**Computed mutational analysis of a three-helix minibinder against a DUF433 domain-containing protein**

The target was a DUF433 domain-containing protein, a member of a family named for a domain of unknown function; the chain used may be one domain of a longer protein. Structures and changes in binding alike were calculated, and none was measured in the laboratory.

Target sequence: MFNQLIISDPAIMMGKPVIAGTRITVELILEKLSTGETIEQILEAHPRLSREAIQAALAFAAEALRAVTVYNTTEVDQ

The site lay mostly on target helices. Its oily part included L30, L33, L58, L65 and the small residues A59, A61 and A62. Around it were more polar features: S34, T35, G36 and T38 on one side, Q55 on another, and the positively charged R66.

The binder was a minibinder of 88 residues, which met this surface with its first and third helices.

Starting binder sequence: MKSRLLRVLALLYAALRRLVPEISESLKARGDDDADPSISEVYSYLDDLAELIKAAASSKDGRRITRRAARRAREALDEIIELLERLS

This is the structural model for those sequences.
């Protein structure tokens, strides 16, 4: 479910993962959380986002880390 | 030549460190005391992650330590996602 909310398109933000229908990257959501913005504050600032989109960004990060730790592909480590 | 992965892990650590208290407070407000062990486990993963990030930044064997840090970050994320599902 959450993976369908995250799109990687080379024409959008240089292929960085974004929330579908927006130019809001997974990285930007993590940056906002890291600086102390709450989920509610993020949603107020970006009306096109939903709680589900924030959850999808976190799930995307978890899947990316799983690929690094389980499969040990060379391009992730370089 | 600092690993981009290590930078991402540091960002992720900072984000999760601020998010977990928010989730914990929300679960507590709902009276969900059964979540306490999961919250404690997430803090344990985050503590380990912080130590591994510091070790990776100062070690010549940083790539291997960074992969261990990625595992702890993934484990913390998995638990956090489950906790968020309890709130939804």
């Amino acid at each position: 479910m959450f993976n369908q909310l995250i799109i990687s398109d080379p024409a959008i933000m240089m292929g960085k993962p974004v929330i579908a229908g927006t130019r809001i990257t997974v990285e930007l959501i993590l940056e906002k959380l890291s600086t102390g913005e709450t989920i509610e504050q993020i949603l107020e600032a970006h009306p096109r986002l939903s709680r589900e989109a924030i959850q999808a960004a976190l799930a995307f990060a978890a899947e990316a880390l799983r690929a690094v730790t389980v499969y040990n592909t060379t391009e992730v480590d370089q | 030549m600092k690993s981009r992965l290590l930078r991402v892990l540091a960002l992720l650590y900072a984000a999760l460190r601020r998010l977990v208290p928010e989730i914990s407070e929300s679960l507590k407000a709902r009276g969900d005391d059964d979540a306490d062990p999961s919250i404690s486990e997430v803090y344990s993963y985050l503590d380990d992650l912080a130590e591994l990030i510091k070790a990776a930044a100062s070690s010549k064997d940083g790539r291997r330590i960074t992969r261990r840090a990625a595992r702890r970050a993934r484990e913390a994320l998995d638990e956090i996602i489950e906790l968020l599902e309890r709130l939804s």

In the starting model, helix 1 of the binder lined the groove near target L30, L33 and S34, while helix 3 lay along L58, A62, L65 and R66. Each step below changed one binder residue and was compared with the best design so far, called the reference.

1. L to M at position 84 appeared beneficial to binding in the predictions, by a plain margin. This residue sits on helix 3 of the binder. In the starting design L84 touched target Q55 and its backbone hydrogen-bonded to that residue. M84 lost the backbone bond but reached both Q55 and L58. The longer, still oily side chain may have suited this mixed patch better. M84 was carried forward into the reference.

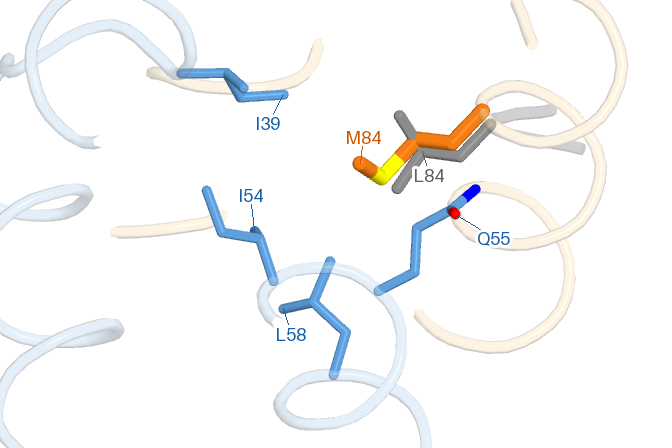
Close-up of L84M, with the old side chain in gray, the new one in orange and target residues including Q55 and L58 in blue. Each close-up shows one of several predicted models, with close polar atoms joined by dashes; a bond that most other predictions lack is treated as absent in the text.

2. The A to I variant at position 15 was predicted to be a weaker binder than the reference. A15, on helix 1, rested against target L33 and S34. I15 kept both and added L30, but binder residues L11 and L12 lost their own contacts with L30, and L11 also lost E31. The bulkier side chain probably gained its contact at its neighbours' expense. A15 was retained.

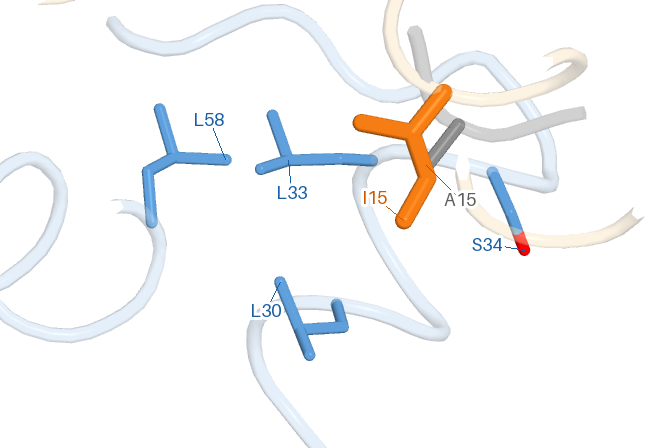
Close-up of A15I beside target residues L30, L33, S34 and L58.

3. Predicted binding affinity following L to F at position 12 turned out much lower. L12, on helix 1, had lain against target L30. The model gave F12 no settled placement, so its contacts could not be read. The larger, rigid aromatic ring may have been hard to accommodate here, although the model does not show what obstructed it. L12 was retained.

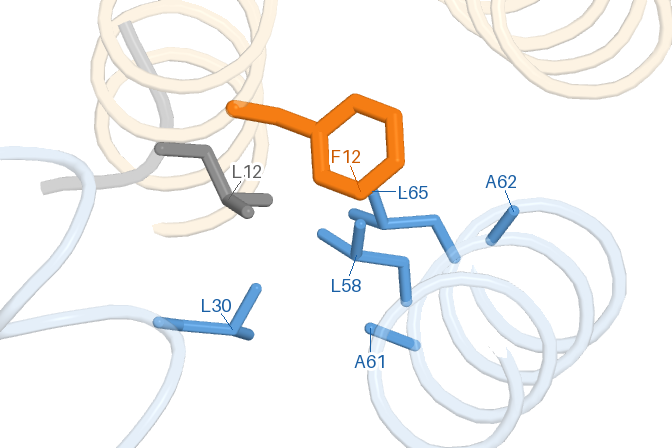
Close-up of L12F near target residues L30, L58, A61, A62 and L65.

4. Predicted binding to the target after R to K at position 18 was improved, tentatively but plainly. R18, near the end of helix 1, had touched target S34, T35 and G36, and its side chain had hydrogen-bonded to the backbone of S34. K18 gave up that bond and T35, kept S34 and G36, and gained L33. Binder R74 also came close to target R66 again, an unfavourable pairing of like charges. These contacts do not account for the gain. K18 joined M84 in the reference.

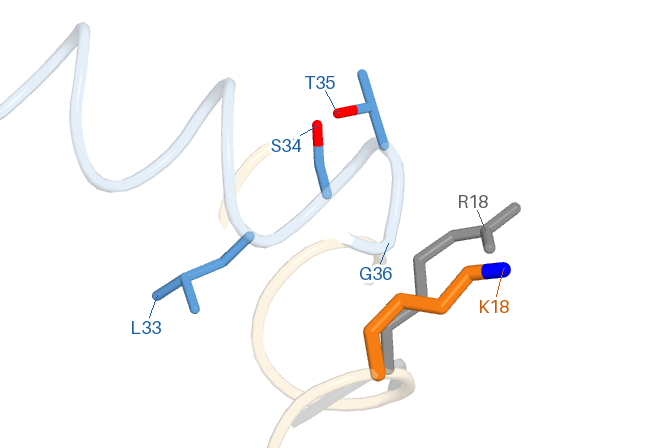
Close-up of R18K beside target residues L33, S34, T35 and G36.

5. A to G at position 70 appeared strongly detrimental to predicted binding. This helix 3 residue made only marginal contact with target L65 and T69, both before and after the mutation. The losses were elsewhere: binder R74 no longer touched L65, and L77 no longer touched A61. Glycine makes helices more flexible, so the mutation may have acted through the binder's own helix. A70 was retained.

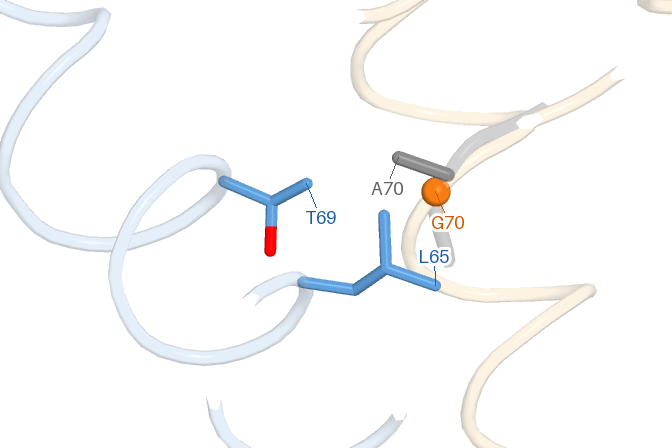
Close-up of A70G beside target residues L65 and T69.

6. The L to W variant at position 12 was predicted to be a much weaker binder than the reference. It revisited the helix 1 position where leucine lay against target L30. As with phenylalanine, the tryptophan was not placed reliably, and no contact could be assigned to it. Its great bulk is a plausible cause. L12 again stayed in the reference.

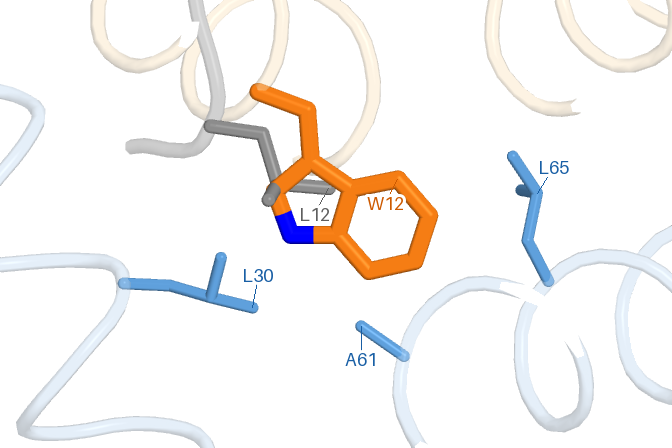
Close-up of L12W beside target residues L30, A61 and L65.

7. Predicted binding affinity following L to N at position 11 turned out much lower. L11, on helix 1, had covered target L30 and the neighbouring E31. N11 lost both and only grazed S34. Binder residues L12 and A15 also lost L30, and although K18 gained a side-chain hydrogen bond to the backbone of S34, this did not compensate. A short polar amide was probably a poor substitute for leucine against an oily residue. L11 was retained.

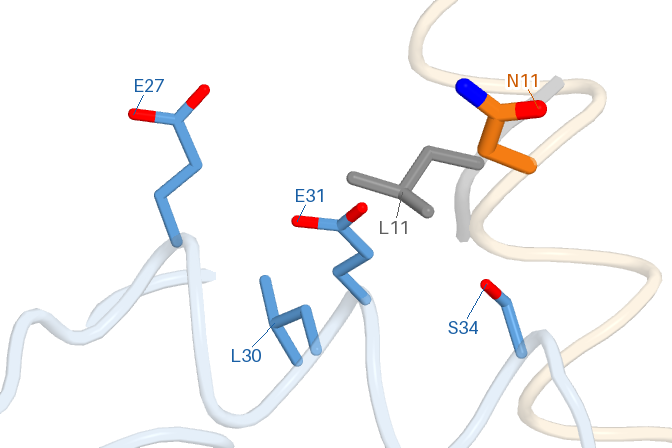
Close-up of L11N beside target residues E27, L30, E31 and S34.

8. Predicted binding to the target after A to W at position 15 was reduced, tentatively but by a large margin. In the reference, A15 fitted against target L30, L33 and S34. The model could not place W15 with any certainty. Together with the weaker isoleucine variant, this suggests that the space between helix 1 and the target favours a small side chain here. A15 was retained.

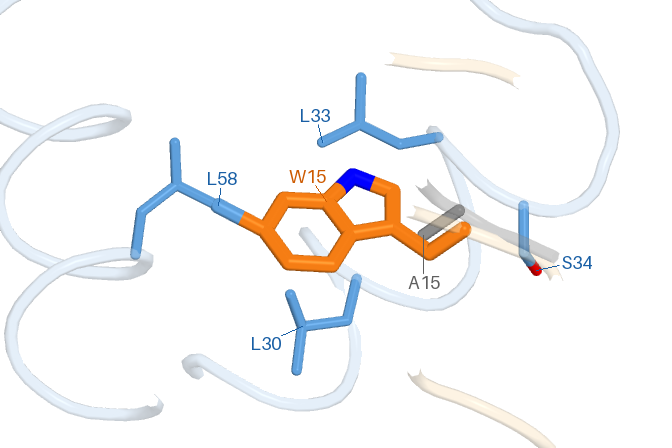
Close-up of A15W beside target residues L30, L33, S34 and L58.

9. E to R at position 22 appeared detrimental to predicted binding. E22, at the far end of helix 1, touched target T38 and I39, and its side chain hydrogen-bonded to the backbone of I39. R22 kept only T38, and the nearby binder residue L19 lost L33. Losing the acidic group and its hydrogen bond is the likeliest reason. E22 was retained.

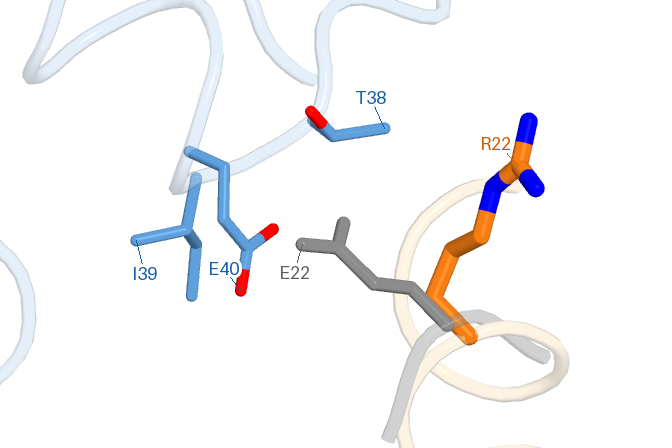
Close-up of E22R beside target residues T38, I39 and E40.

10. The R to L variant at position 71 was predicted to be no different from the reference in binding. This helix 3 residue lay at the margin of the interface, and both side chains came only loosely near target T69. With so little contact to alter, exchanging a charged residue for an oily one probably had little to act on. The reference kept R71.

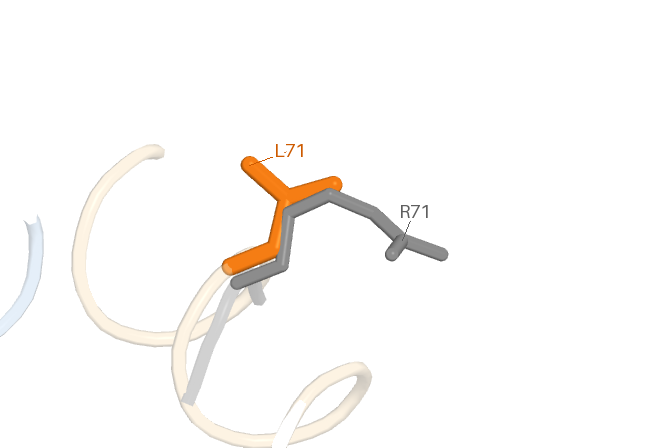
Close-up of R71L, where no target residue is close enough to be drawn.

11. Predicted binding affinity following L to H at position 77 turned out much lower. L77 occupied the middle of the helix 3 contact, against target L58, A61 and A62. H77 had no dependable position in the model. Histidine is more polar than leucine, and so probably suited this wholly oily patch poorly. L77 was retained.

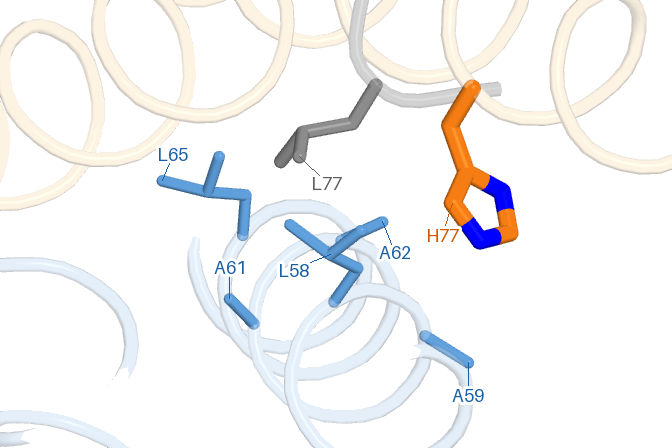
Close-up of L77H among target residues L58, A59, A61, A62 and L65.

12. Predicted binding to the target after L to Y at position 12 was unchanged, tentatively. Unlike the phenylalanine and tryptophan variants, Y12 was clearly placed: it kept target L30 and added A61 and L65. The extra contacts brought no predicted gain, and they do not explain why this aromatic residue was tolerated when the other two were not. The reference kept L12.

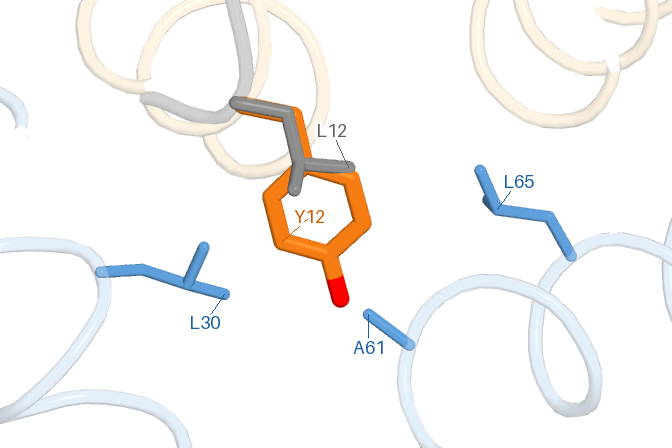
Close-up of L12Y beside target residues L30, A61 and L65.

13. M to Q at position 84 appeared strongly detrimental to predicted binding. M84, gained in the first step, touched target Q55 and L58. Q84 could not be placed reliably, so neither contact could be confirmed. Glutamine is similar in length to methionine but polar, which suggests that the oily character of the side chain mattered here, and not its reach alone. M84 was retained.

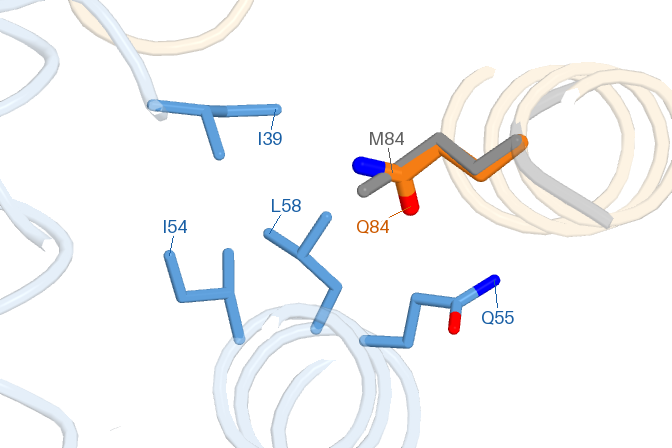
Close-up of M84Q, with the variant laid onto the earlier design's pose, near target residues I39, I54, Q55 and L58.

14. The E to A variant at position 22 was predicted to be a weaker binder than the reference. A22 kept no steady contact with the target, losing T38, I39 and the side-chain hydrogen bond to the backbone of I39. Alanine carries no charge, so the loss cannot be put down to arginine's positive charge alone; both variants lacked glutamate's acidic group. E22 was retained.

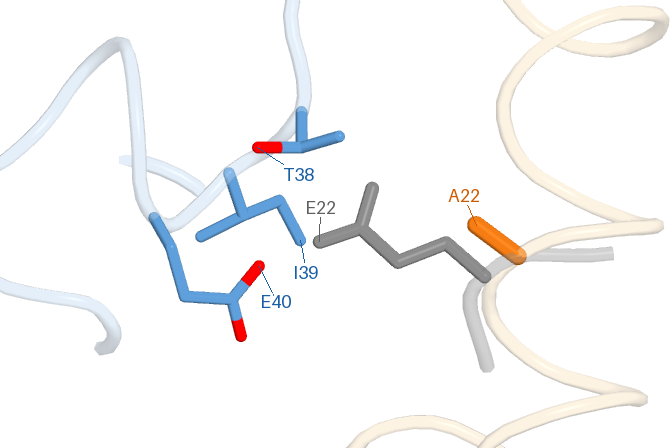
Close-up of E22A beside target residues T38, I39 and E40.

15. Predicted binding affinity following A to V at position 70 turned out lower. Where A70 had only skirted target L65 and T69, V70 made a firm contact with L65. That added contact did not bring better binding. The wider side chain may have crowded the helix against the target, though the contacts do not show this directly. A70 was retained.

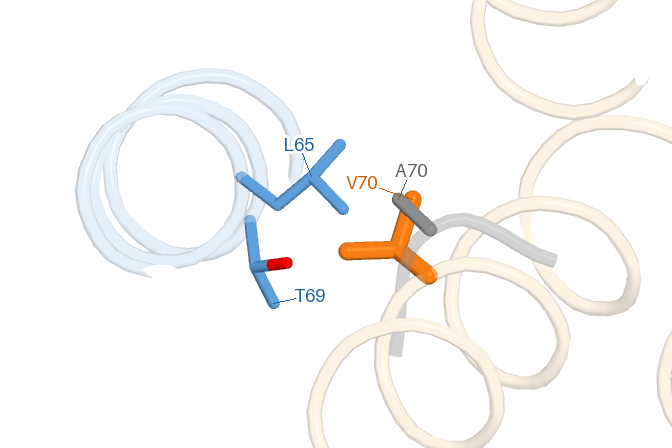
Close-up of A70V beside target residues L65 and T69.

16. Predicted binding to the target after R to I at position 74 was improved, tentatively but plainly. R74, on helix 3, had touched target L65 and R66, with its positive charge close to that of R66. I74 kept both contacts without the charge, and binder D78 now formed a salt bridge with R66, while M84 lost L58. Relief of the like-charge pairing is a reasonable explanation. I74 joined M84 and K18 in the reference.

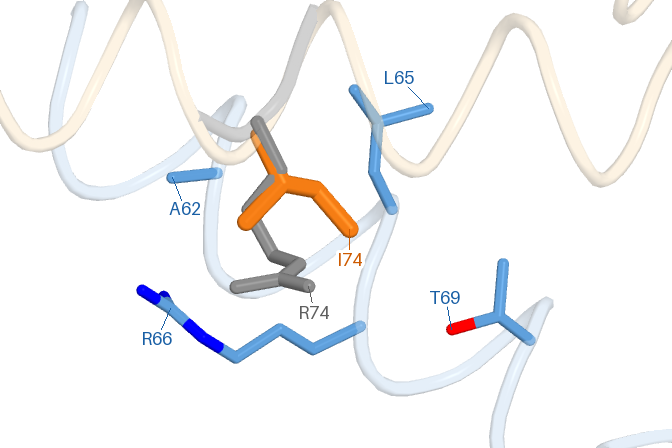
Close-up of R74I beside target residues A62, L65, R66 and T69.

17. A to H at position 73 appeared strongly detrimental to predicted binding. A73, on helix 3, had lain only at the edge of target L65. H73 made a fuller contact with it, but across the interface binder A15 lost L30 and L19 lost L33. The larger ring may have disturbed how the two helices sat on the target. A73 was retained.

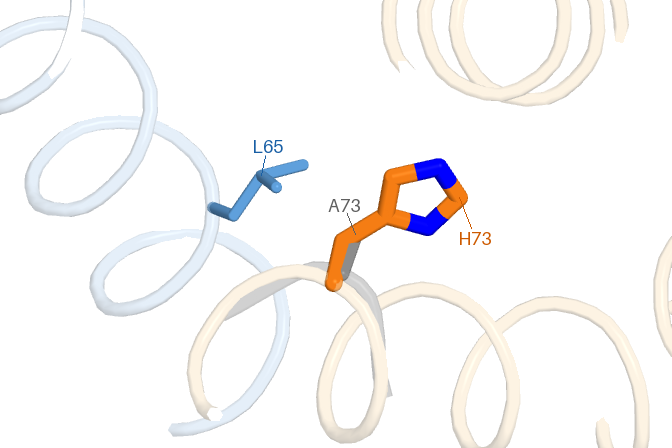
Close-up of A73H beside target residue L65.

18. The I to V variant at position 81 was predicted to be no different from the reference in binding. I81, on helix 3, lay against target L58 and A59. V81 kept both and also touched Q55. The two side chains are alike in shape and oiliness, which probably explains the similar result. The reference kept I81.

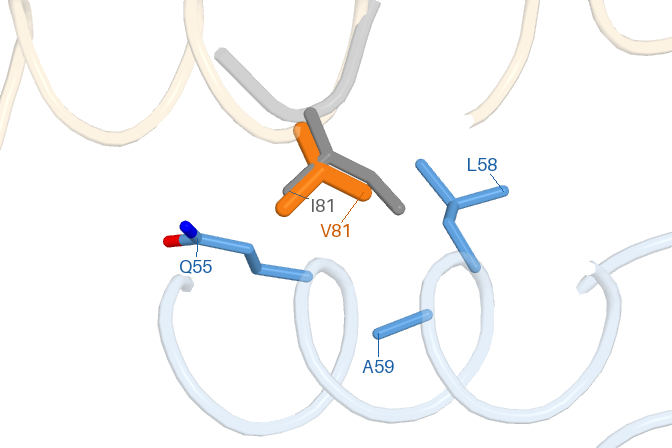
Close-up of I81V beside target residues Q55, L58 and A59.

The best design was therefore the one reached at step 16, with M84, K18 and I74. It was predicted to bind far better than the starting design, and its modelled interface was confident.

Final binder sequence: MKSRLLRVLALLYAALRKLVPEISESLKARGDDDADPSISEVYSYLDDLAELIKAAASSKDGRRITRRAARRAIEALDEIIELMERLS

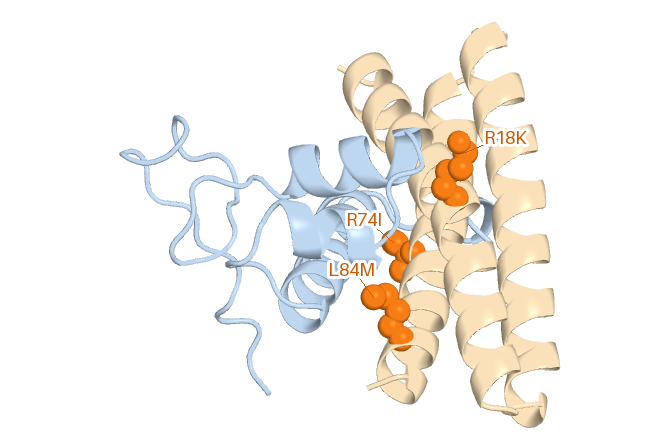
The whole final complex, with the target in pale blue, the binder in pale orange and the side chains that differ from the start shown as orange spheres.

Taken together, the predictions favoured a binder that presents two helices with an oily core to this target. On helix 1, leucine at position 11 served target L30 far better than asparagine. Position 12 accepted leucine or tyrosine, but not phenylalanine or tryptophan, for reasons left open. On helix 3, leucine at 77 was strongly preferred to histidine over L58, A61 and A62, while position 81 took isoleucine or valine equally well. At 84, methionine was favoured over leucine, and glutamine was best avoided.

Close approach appeared to need small residues. Alanine was favoured at 15 over isoleucine and tryptophan, at 70 over both glycine and valine, and at 73 over histidine. Added contacts at these positions did not signal better binding.

Charge mattered at particular points. Glutamate at 22 was favoured near T38 and I39, where arginine and alanine both fell short. Near the positive R66, the predictions favoured isoleucine over arginine at 74, with the acidic D78 of the binder close by. Lysine was preferred to arginine at 18, although the contacts do not say why, and position 71 seemed indifferent to the one change tried. Binder residues L9, A14 and L19 also touched the target but were never varied, so their importance remains untested.